The target is the bacterial plasmid stabilization protein ParE.

Target sequence: MTAYGLSLAAEDDLRGIWRYTYDTWGAEQADKYFDQIEACCDAVGAGRARYKSFSALPDGVQIHRCERHYIVWLVGERPIIIAILHERMDFVQRLKDRF

Starting binder sequence: QEISRKERRRLFKAEQVGEQLAKAENDEELLELAELVTTREQAEIFIEVAEDLMRGKGPRRILYRIVEILKERFKRLRQ

The two are predicted to dock like this:
């Protein structure tokens, strides 16, 4: 049991990240990138991640930039990560159906 | 119950292999996929997925050969 939860949508985001990084850079680089993403998720769960809030998002939603992705979570006793989105995505648009 | 991070990543790898095998249209493409396997972990996942496919549908004969090739390749590397 990790210090954070993953929504089904966030798990799908991770699956897509794996496939993209594997297809682009190969298995070794995909593993290394995943190690980095998972370390950021651990930091979110431990309360160590520097975060921001945006007025376009509901109260209790926080965001942290991890490498080339934003990790987005619901604040709480155990944070729930609801999205892991590439930095070039319009995350306001991508998040509207995840609450 | 939640799966561990290691189990989740392995599941993603297995899902990708399954999709690659399903997309292959002929024996040559399947053999090309097998040639991309360079680590023991990759081979184990590939074999597991190929064996599952052989059980779930009528076997494609090339999958049996690919499984044997990978088992021999990584058996030798360990020696």
């Amino acid at each position: 049991m990790t210090a954070y939860g993953l929504s089904l949508a966030a798990e799908d985001d991770l699956r897509g990240i794996w496939r993209y990084t594997y297809d682009t850079w190969g298995a070794e680089q995909a593993d290394k990138y995943f190690d980095q993403i998972e370390a950021c998720c651990d930091a979110v769960g431990a309360g160590r991640a520097r975060y921001k809030s945006f007025s376009a998002l509901p109260d209790g939603v926080q965001i942290h930039r991890c490498e080339r992705h934003y990790i987005v979570w619901l604040v709480g006793e155990r944070p729930i990560i609801i999205a892991i989105l590439h930095e070039r995505m319009d995350f306001v648009q991508r998040l509207k159906d995840r609450f | 119950q939640e799966i561990s991070r290691k189990e989740r990543r392995r599941l993603f790898k297995a899902e990708q292999v399954g999709e690659q095998l399903a997309k292959a249209e002929n024996d040559e493409e399947l053999l090309e996929l097998a040639e991309l396997v360079t680590t023991r972990e990759q081979a184990e996942i590939f074999i597991e997925v190929a064996e599952d496919l052989m059980r779930g549908k009528g076997p494609r004969r090339i999958l049996y050969r690919i499984v044997e090739i990978l088992k021999e390749r990584f058996k030798r590397l360990r020696q």

Nothing here is measured: all structures and all effects on binding are computed predictions.

The first step changes R to M at position 5 of the starting binder. The variant is predicted to bind more strongly and becomes the incumbent. R5, in the binder's first helix, lies against target E38 and forms a salt bridge with target D42. M5 gives up that bridge, keeps E38 and reaches target L14, F34 and C41, so a flexible nonpolar chain probably suits this largely hydrophobic patch better. Elsewhere, binder R8 gains a salt bridge to target E11, and binder Q16 loses its hydrogen bond to target D23.

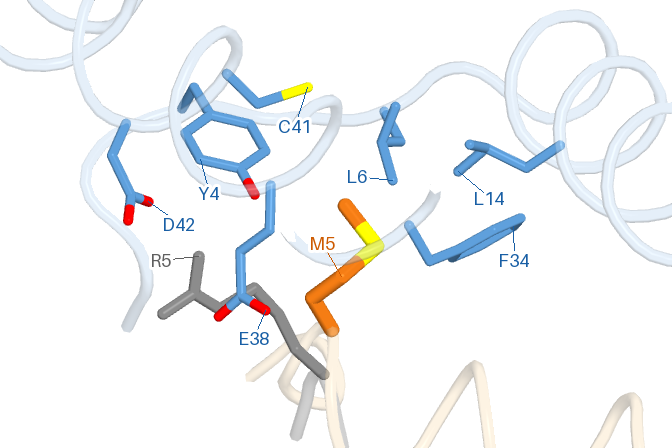
R to M at binder position 5, with the old side chain gray, the new one orange and target residues, including L14, F34, E38, C41 and D42, blue. Dashes in these pictures mark polar contacts in a single prediction; the discussion ignores those that don't recur across predictions.

Step 2 concerns R to L at position 8: predicted binding improves, and the edit is kept. R8, a turn along the same helix, contacts target L6 and pairs with target E11. L8 rests against target E11 and L14, while binder E15 picks up a salt bridge to target R19. Leucine plausibly extends the nonpolar cover that M5 provides over this part of the target.

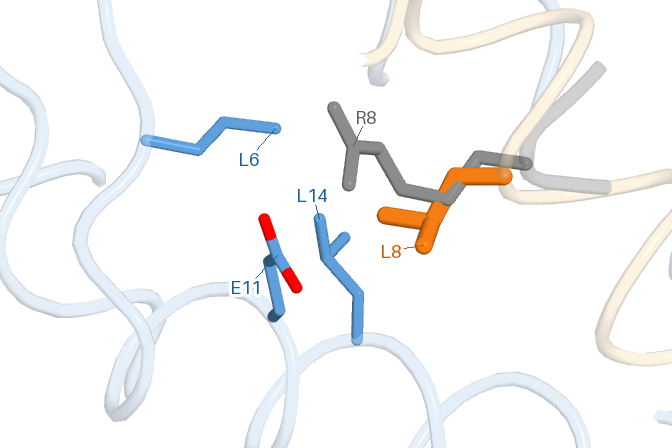
R to L at binder position 8, with target L6, E11 and L14.

Step 3 checks R to G at position 76, which looks like a wash in the model, so the incumbent stays. Neither side chain makes a lasting target contact from this site in the fourth helix. A salt bridge appears between binder K6 and target E38, without evident benefit.

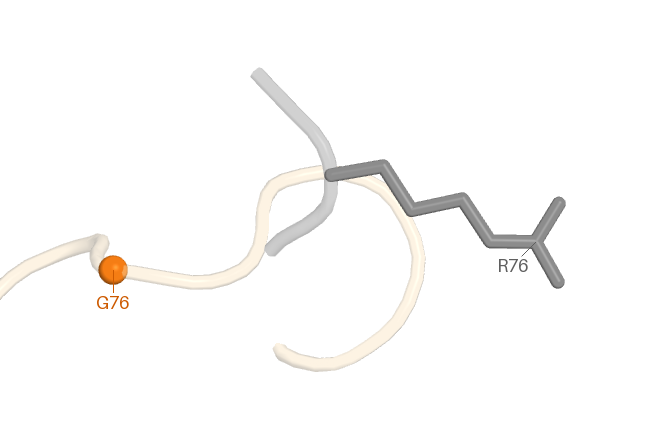
R to G at binder position 76, with the old binder laid onto the new pose and no target residue near enough to draw.

Step 4 builds V to L at position 17 into the incumbent. The variant is predicted to bind neither more strongly nor more weakly and is not kept. Although position 17 belongs to the helix that meets the target, neither valine nor leucine makes steady contact, which may explain why the extra bulk matters little.

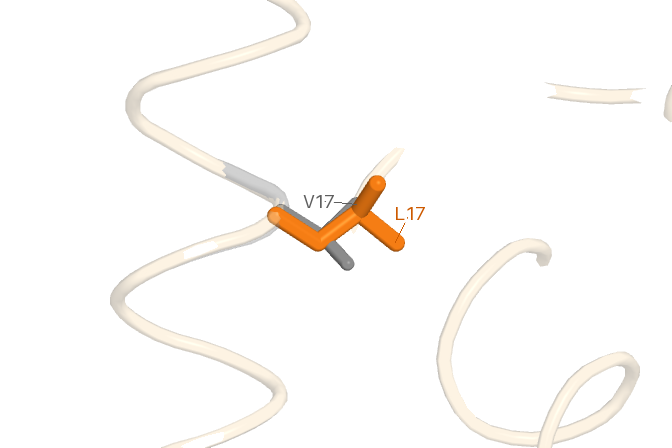
V to L at binder position 17, with no target residue near enough to draw.

Step 5 concerns K to R at position 13: computed binding worsens, and lysine is retained. Both side chains lie against target W18 and form a salt bridge with target D31. Binder E41 also ceases to sit near the like charge of D31. The contacts do not explain the decline.

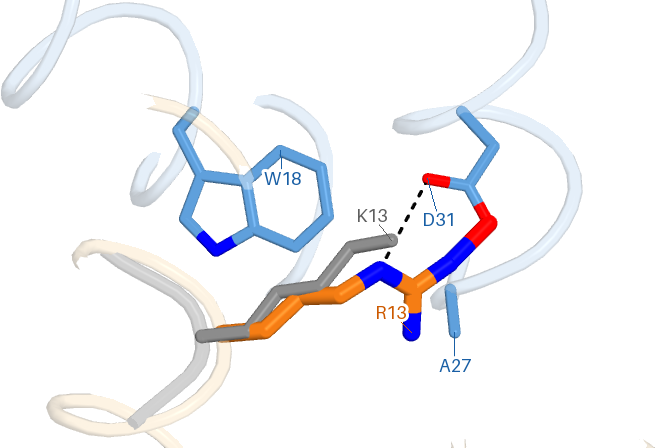
K to R at binder position 13, with target W18, A27 and D31.

Step 6 checks I to Y at position 3, F to E at position 12 and Q to Y at position 16. In silico this is a large downgrade, and it is discarded. The variant cannot be placed reliably on the target, so its contacts are unknown. In the incumbent, loop residue I3 only grazes target E11, F12 nestles among target L14, R15, W18 and F34, and Q16 hydrogen-bonds to target W18 and touches Y22. Putting a charge in place of the central aromatic ring is a likely cause, but no variant isolates it.

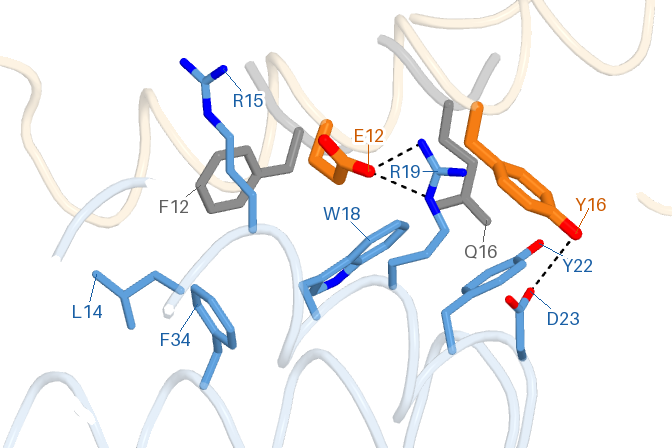
F to E at binder position 12 and Q to Y at position 16, with target residues including L14, R15, W18, Y22 and F34.

Step 7 builds a variant with I to V at position 3, S to A at position 4 and M to A at position 5. It is predicted to be a far weaker binder and is dropped. Again, no dependable binding arrangement emerges. The loop residues I3 and S4 only brush target E11 and T2, respectively, whereas M5 covers target L14, E38 and C41. Alanine may be too short to fill that patch, though the effects of the edits cannot be separated.

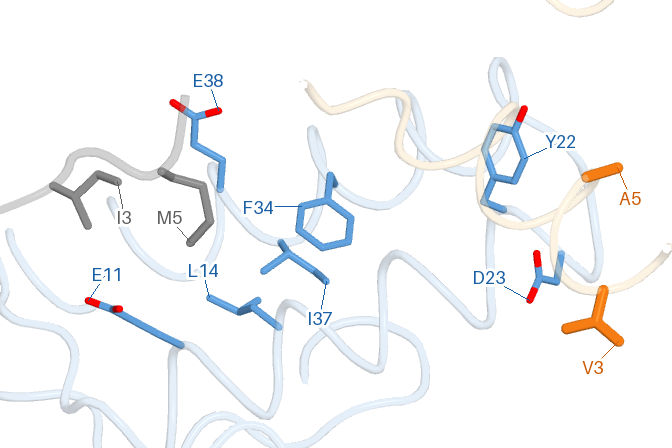
M to A at binder position 5 and I to V at position 3, with the variant laid onto the earlier pose and target residues including E11, L14, F34 and E38.

Step 8 concerns Q to T at position 16, E to D at position 19 and Q to K at position 20. Predicted binding improves, and all three carry forward. T16 preserves the hydrogen bond to target W18 and the contact with Y22, and also touches target R19. D19 keeps the salt bridge to target R19 and now lies against it, although binder E15 loses its own bridge to that arginine. K20 replaces a glancing contact at target Y22 with a salt bridge to target D23. Closer fit and better charge pairing may both contribute, but the credit belongs to the set.

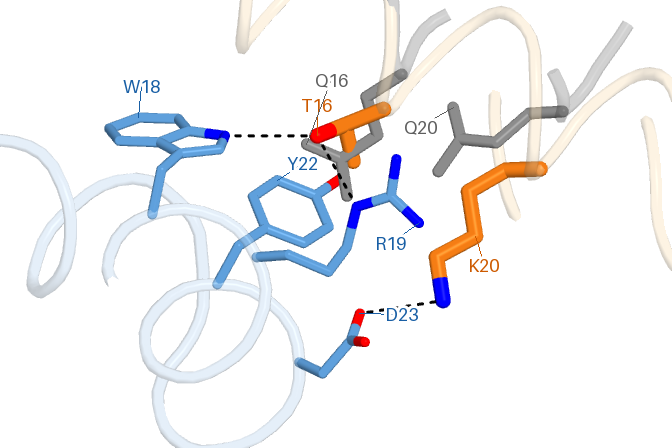
Q to T at binder position 16 and Q to K at position 20, with target W18, R19, Y22 and D23.

Step 9 checks R to L at position 9, a downgrade in the model that is not adopted. R9 lies across target W18 and F34, hydrogen-bonds to the backbone of target D31, and forms salt bridges with D31, D35 and E38. L9 retains only the aromatic contacts. Binder M5 also trades target C41 for F34, and binder D19 fits less closely against target R19. Unlike positions 5 and 8, this site appears to need arginine's charged tip, which faces an acidic cluster.

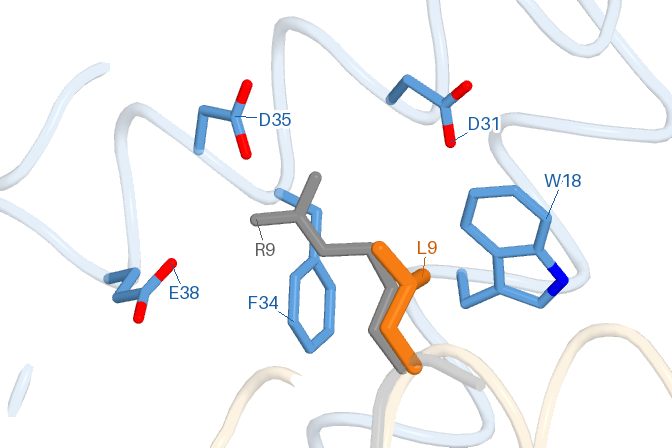
R to L at binder position 9, with target W18, D31, F34, D35 and E38.

Step 10 builds K to R at position 13 again, now on the updated incumbent. The variant is the weaker predicted binder and is set aside. R13 still meets target W18 and D31 as lysine does. Binder M5 and R9 gain contacts with target F34, while binder D19 loosens against target R19. These mixed changes offer no clear cause, but the preference for lysine holds in both backgrounds.

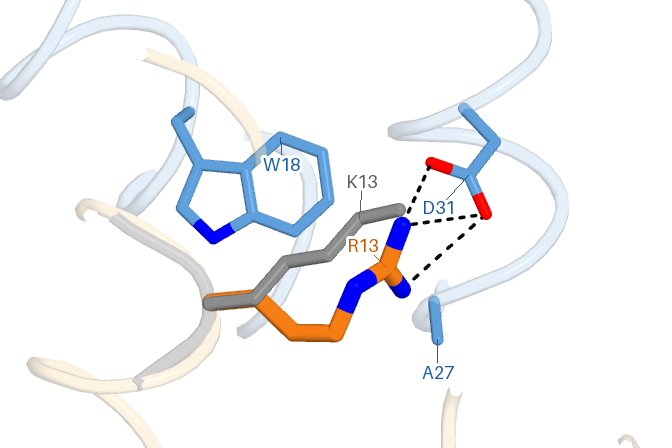
K to R at binder position 13, with target W18, A27 and D31.

Step 11 concerns R to A at position 9, K to L at position 13 and D to E at position 19. Computed binding worsens sharply, and the incumbent stands. A9 scarcely reaches target W18 and F34. L13 lies against target W18 and Y22 but cannot pair with D31, and E19 keeps the bridge to target R19 without the snug fit. Removing both positive charges from the target's acidic cluster probably accounts for much of the combined loss.

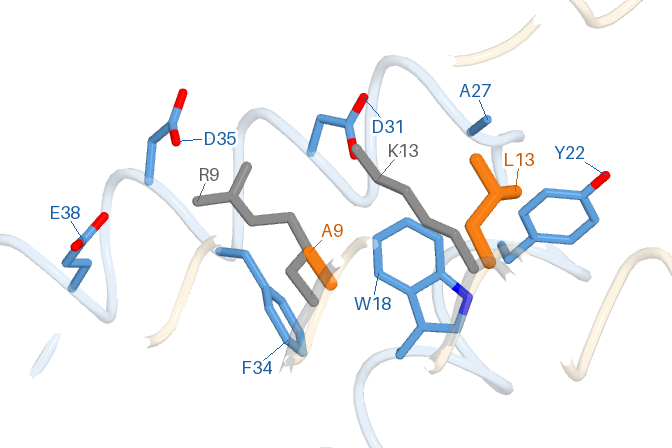
R to A at binder position 9 and K to L at position 13, with target residues including W18, Y22, D31, D35 and E38.

Step 12 checks R to Q at position 9, K to E at position 20 and I to L at position 66. The set looks like a large downgrade in silico and is rejected. Q9 hydrogen-bonds to target D31 and touches F34 but forms no salt bridges. E20 places a negative charge beside target D23, where lysine offered attraction. Position 66, in the fourth helix, stays clear of the target. The binder shifts on the surface, and its M5 loses target C41. The two charge changes are the likeliest causes.

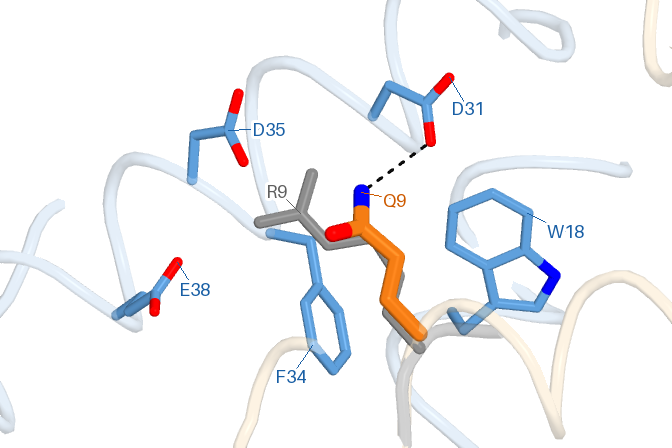
R to Q at binder position 9, with target W18, D31, F34, D35 and E38.

Step 13 builds a variant with Q to D at position 42, K to G at position 57 and G to D at position 58. It is the stronger predicted binder and becomes the incumbent. In the third helix, binder Q42 skims target A27. Its replacement sits near the like charge of target D31, while binder E41 no longer does. Loop positions 57 and 58 have no steady target contact before or after. The contacts do not account for the gain, and no single edit can be credited.

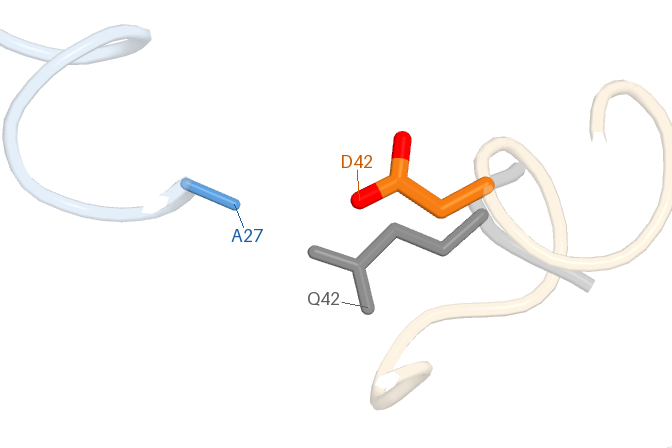
Q to D at binder position 42, with target A27.

Step 14 concerns E to K at position 2, K to R at position 20 and K to Q at position 23: predicted binding worsens, and none is kept. K2 loses the salt bridge that E2 makes from the opening loop to target R78. R20 keeps the bridge to target D23 and adds contact with Y22. Both R20 and Q23 avoid the like-charge approach that the lysines make to target R19. Since those changes look favorable, the lost bridge at position 2 is a plausible but unproven cause.

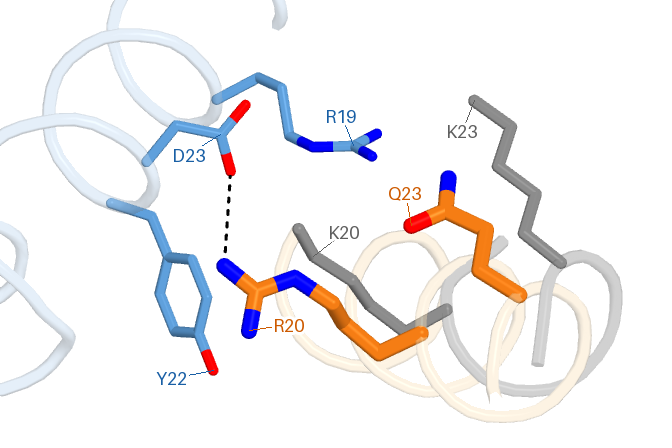
K to R at binder position 20 and K to Q at position 23, with target R19, Y22 and D23.

Step 15 checks K to N at position 13, a modelled downgrade that leaves the incumbent in place. N13 still touches target W18 but loses the salt bridge to D31. Binder T16 also loses its hydrogen bond to W18, while binder R9 gains one to the backbone of target F34. The missing charge may matter, but arginine retains it and also fares worse, so lysine's particular shape probably counts too.

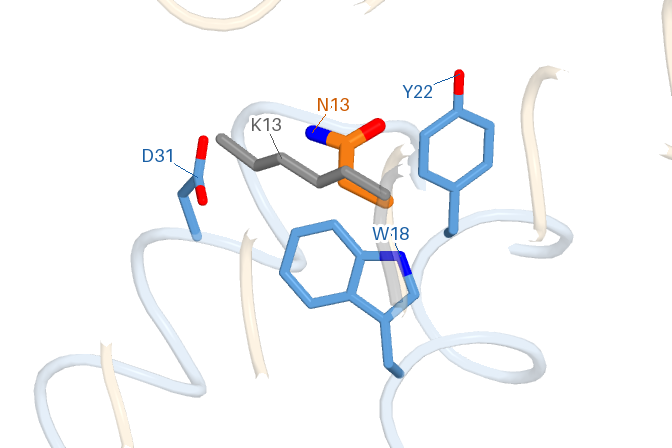
K to N at binder position 13, with target W18, Y22 and D31.

Step 16 builds in M to R at position 5, K to R at position 13 and D to Y at position 19. The variant is predicted to bind far more weakly and is discarded. Its placement on the target is too uncertain to assign contacts. The edits remove methionine from the patch around target L14 and F34, repeat the disfavored change at position 13, and take away an acidic partner of target R19. These costs may add together.

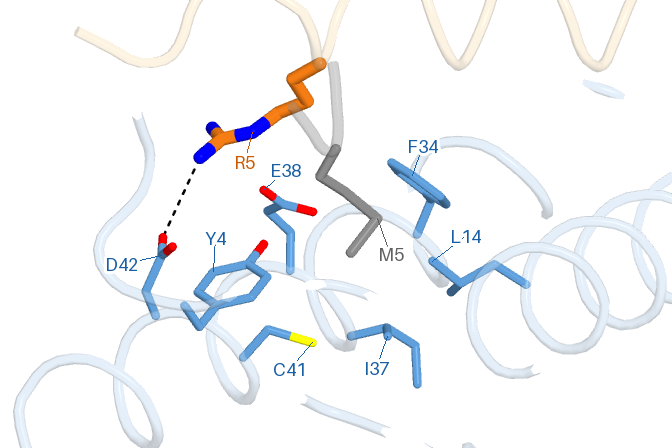
M to R at binder position 5, with target residues including L14, F34, E38, C41 and D42.

Step 17 concerns M to K at position 5, T to Q at position 16 and D to E at position 19: computed binding worsens greatly, and the set is dropped. Like the original arginine, K5 touches target E38 and pairs with target D42, abandoning L14, F34 and C41. Q16 adds a hydrogen bond to target D23, but both it and E19 lose their close fit against target R19. Binder E15 regains its bridge to R19, and binder R9 loses its backbone hydrogen bond to target D31. The added polar contacts apparently cannot replace the lost packing.

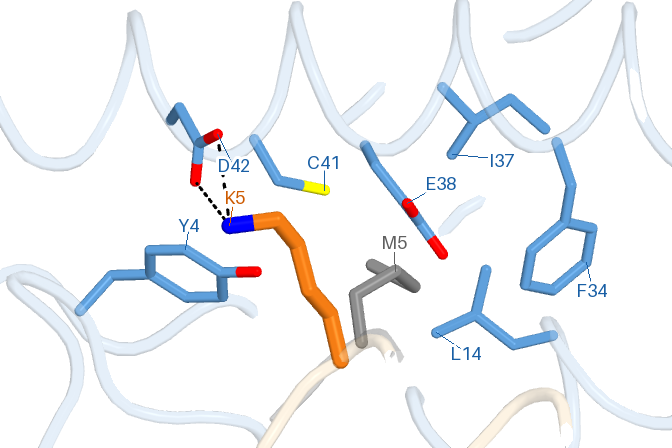
M to K at binder position 5, with target residues including L14, F34, E38, C41 and D42.

The best design overall is the incumbent from step 13, carrying M5, L8, T16, D19, K20, D42, G57 and D58. It is predicted to bind far better than the starting design, with a confidently modelled interface.

Final binder sequence: QEISMKELRRLFKAETVGDKLAKAENDEELLELAELVTTREDAEIFIEVAEDLMRGGDPRRILYRIVEILKERFKRLRQ

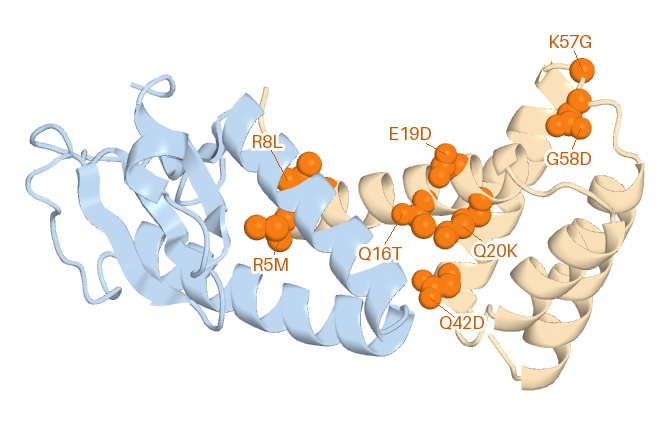
The final complex, with the target pale blue, the binder pale orange and side chains that differ from the start shown as orange spheres.

Against ParE, the predictions favor a binder whose first helix carries the interface. They favor nonpolar side chains at binder positions 5 and 8, with methionine covering target L14, F34 and C41 and leucine beside target E11. Binder F12 sits centrally against target L14, W18 and F34, although it is never changed alone. Position 9 calls for arginine, which spans the target's aromatic rings and pairs with D31, D35 and E38. Position 13 calls specifically for lysine, against target W18 and D31.

Farther along, the predictions favor binder T16, D19 and K20 as a group, matching target W18, R19, Y22 and D23. An acid at binder position 2, facing target R78, may also help, while the benefit of the edits at positions 42, 57 and 58 remains unexplained. The changes to avoid are a charged or very small residue at position 5, a neutral one at position 9 and replacement of lysine at position 13. On the weaker evidence of combined edits, acids at positions 12 and 20 are also disfavored.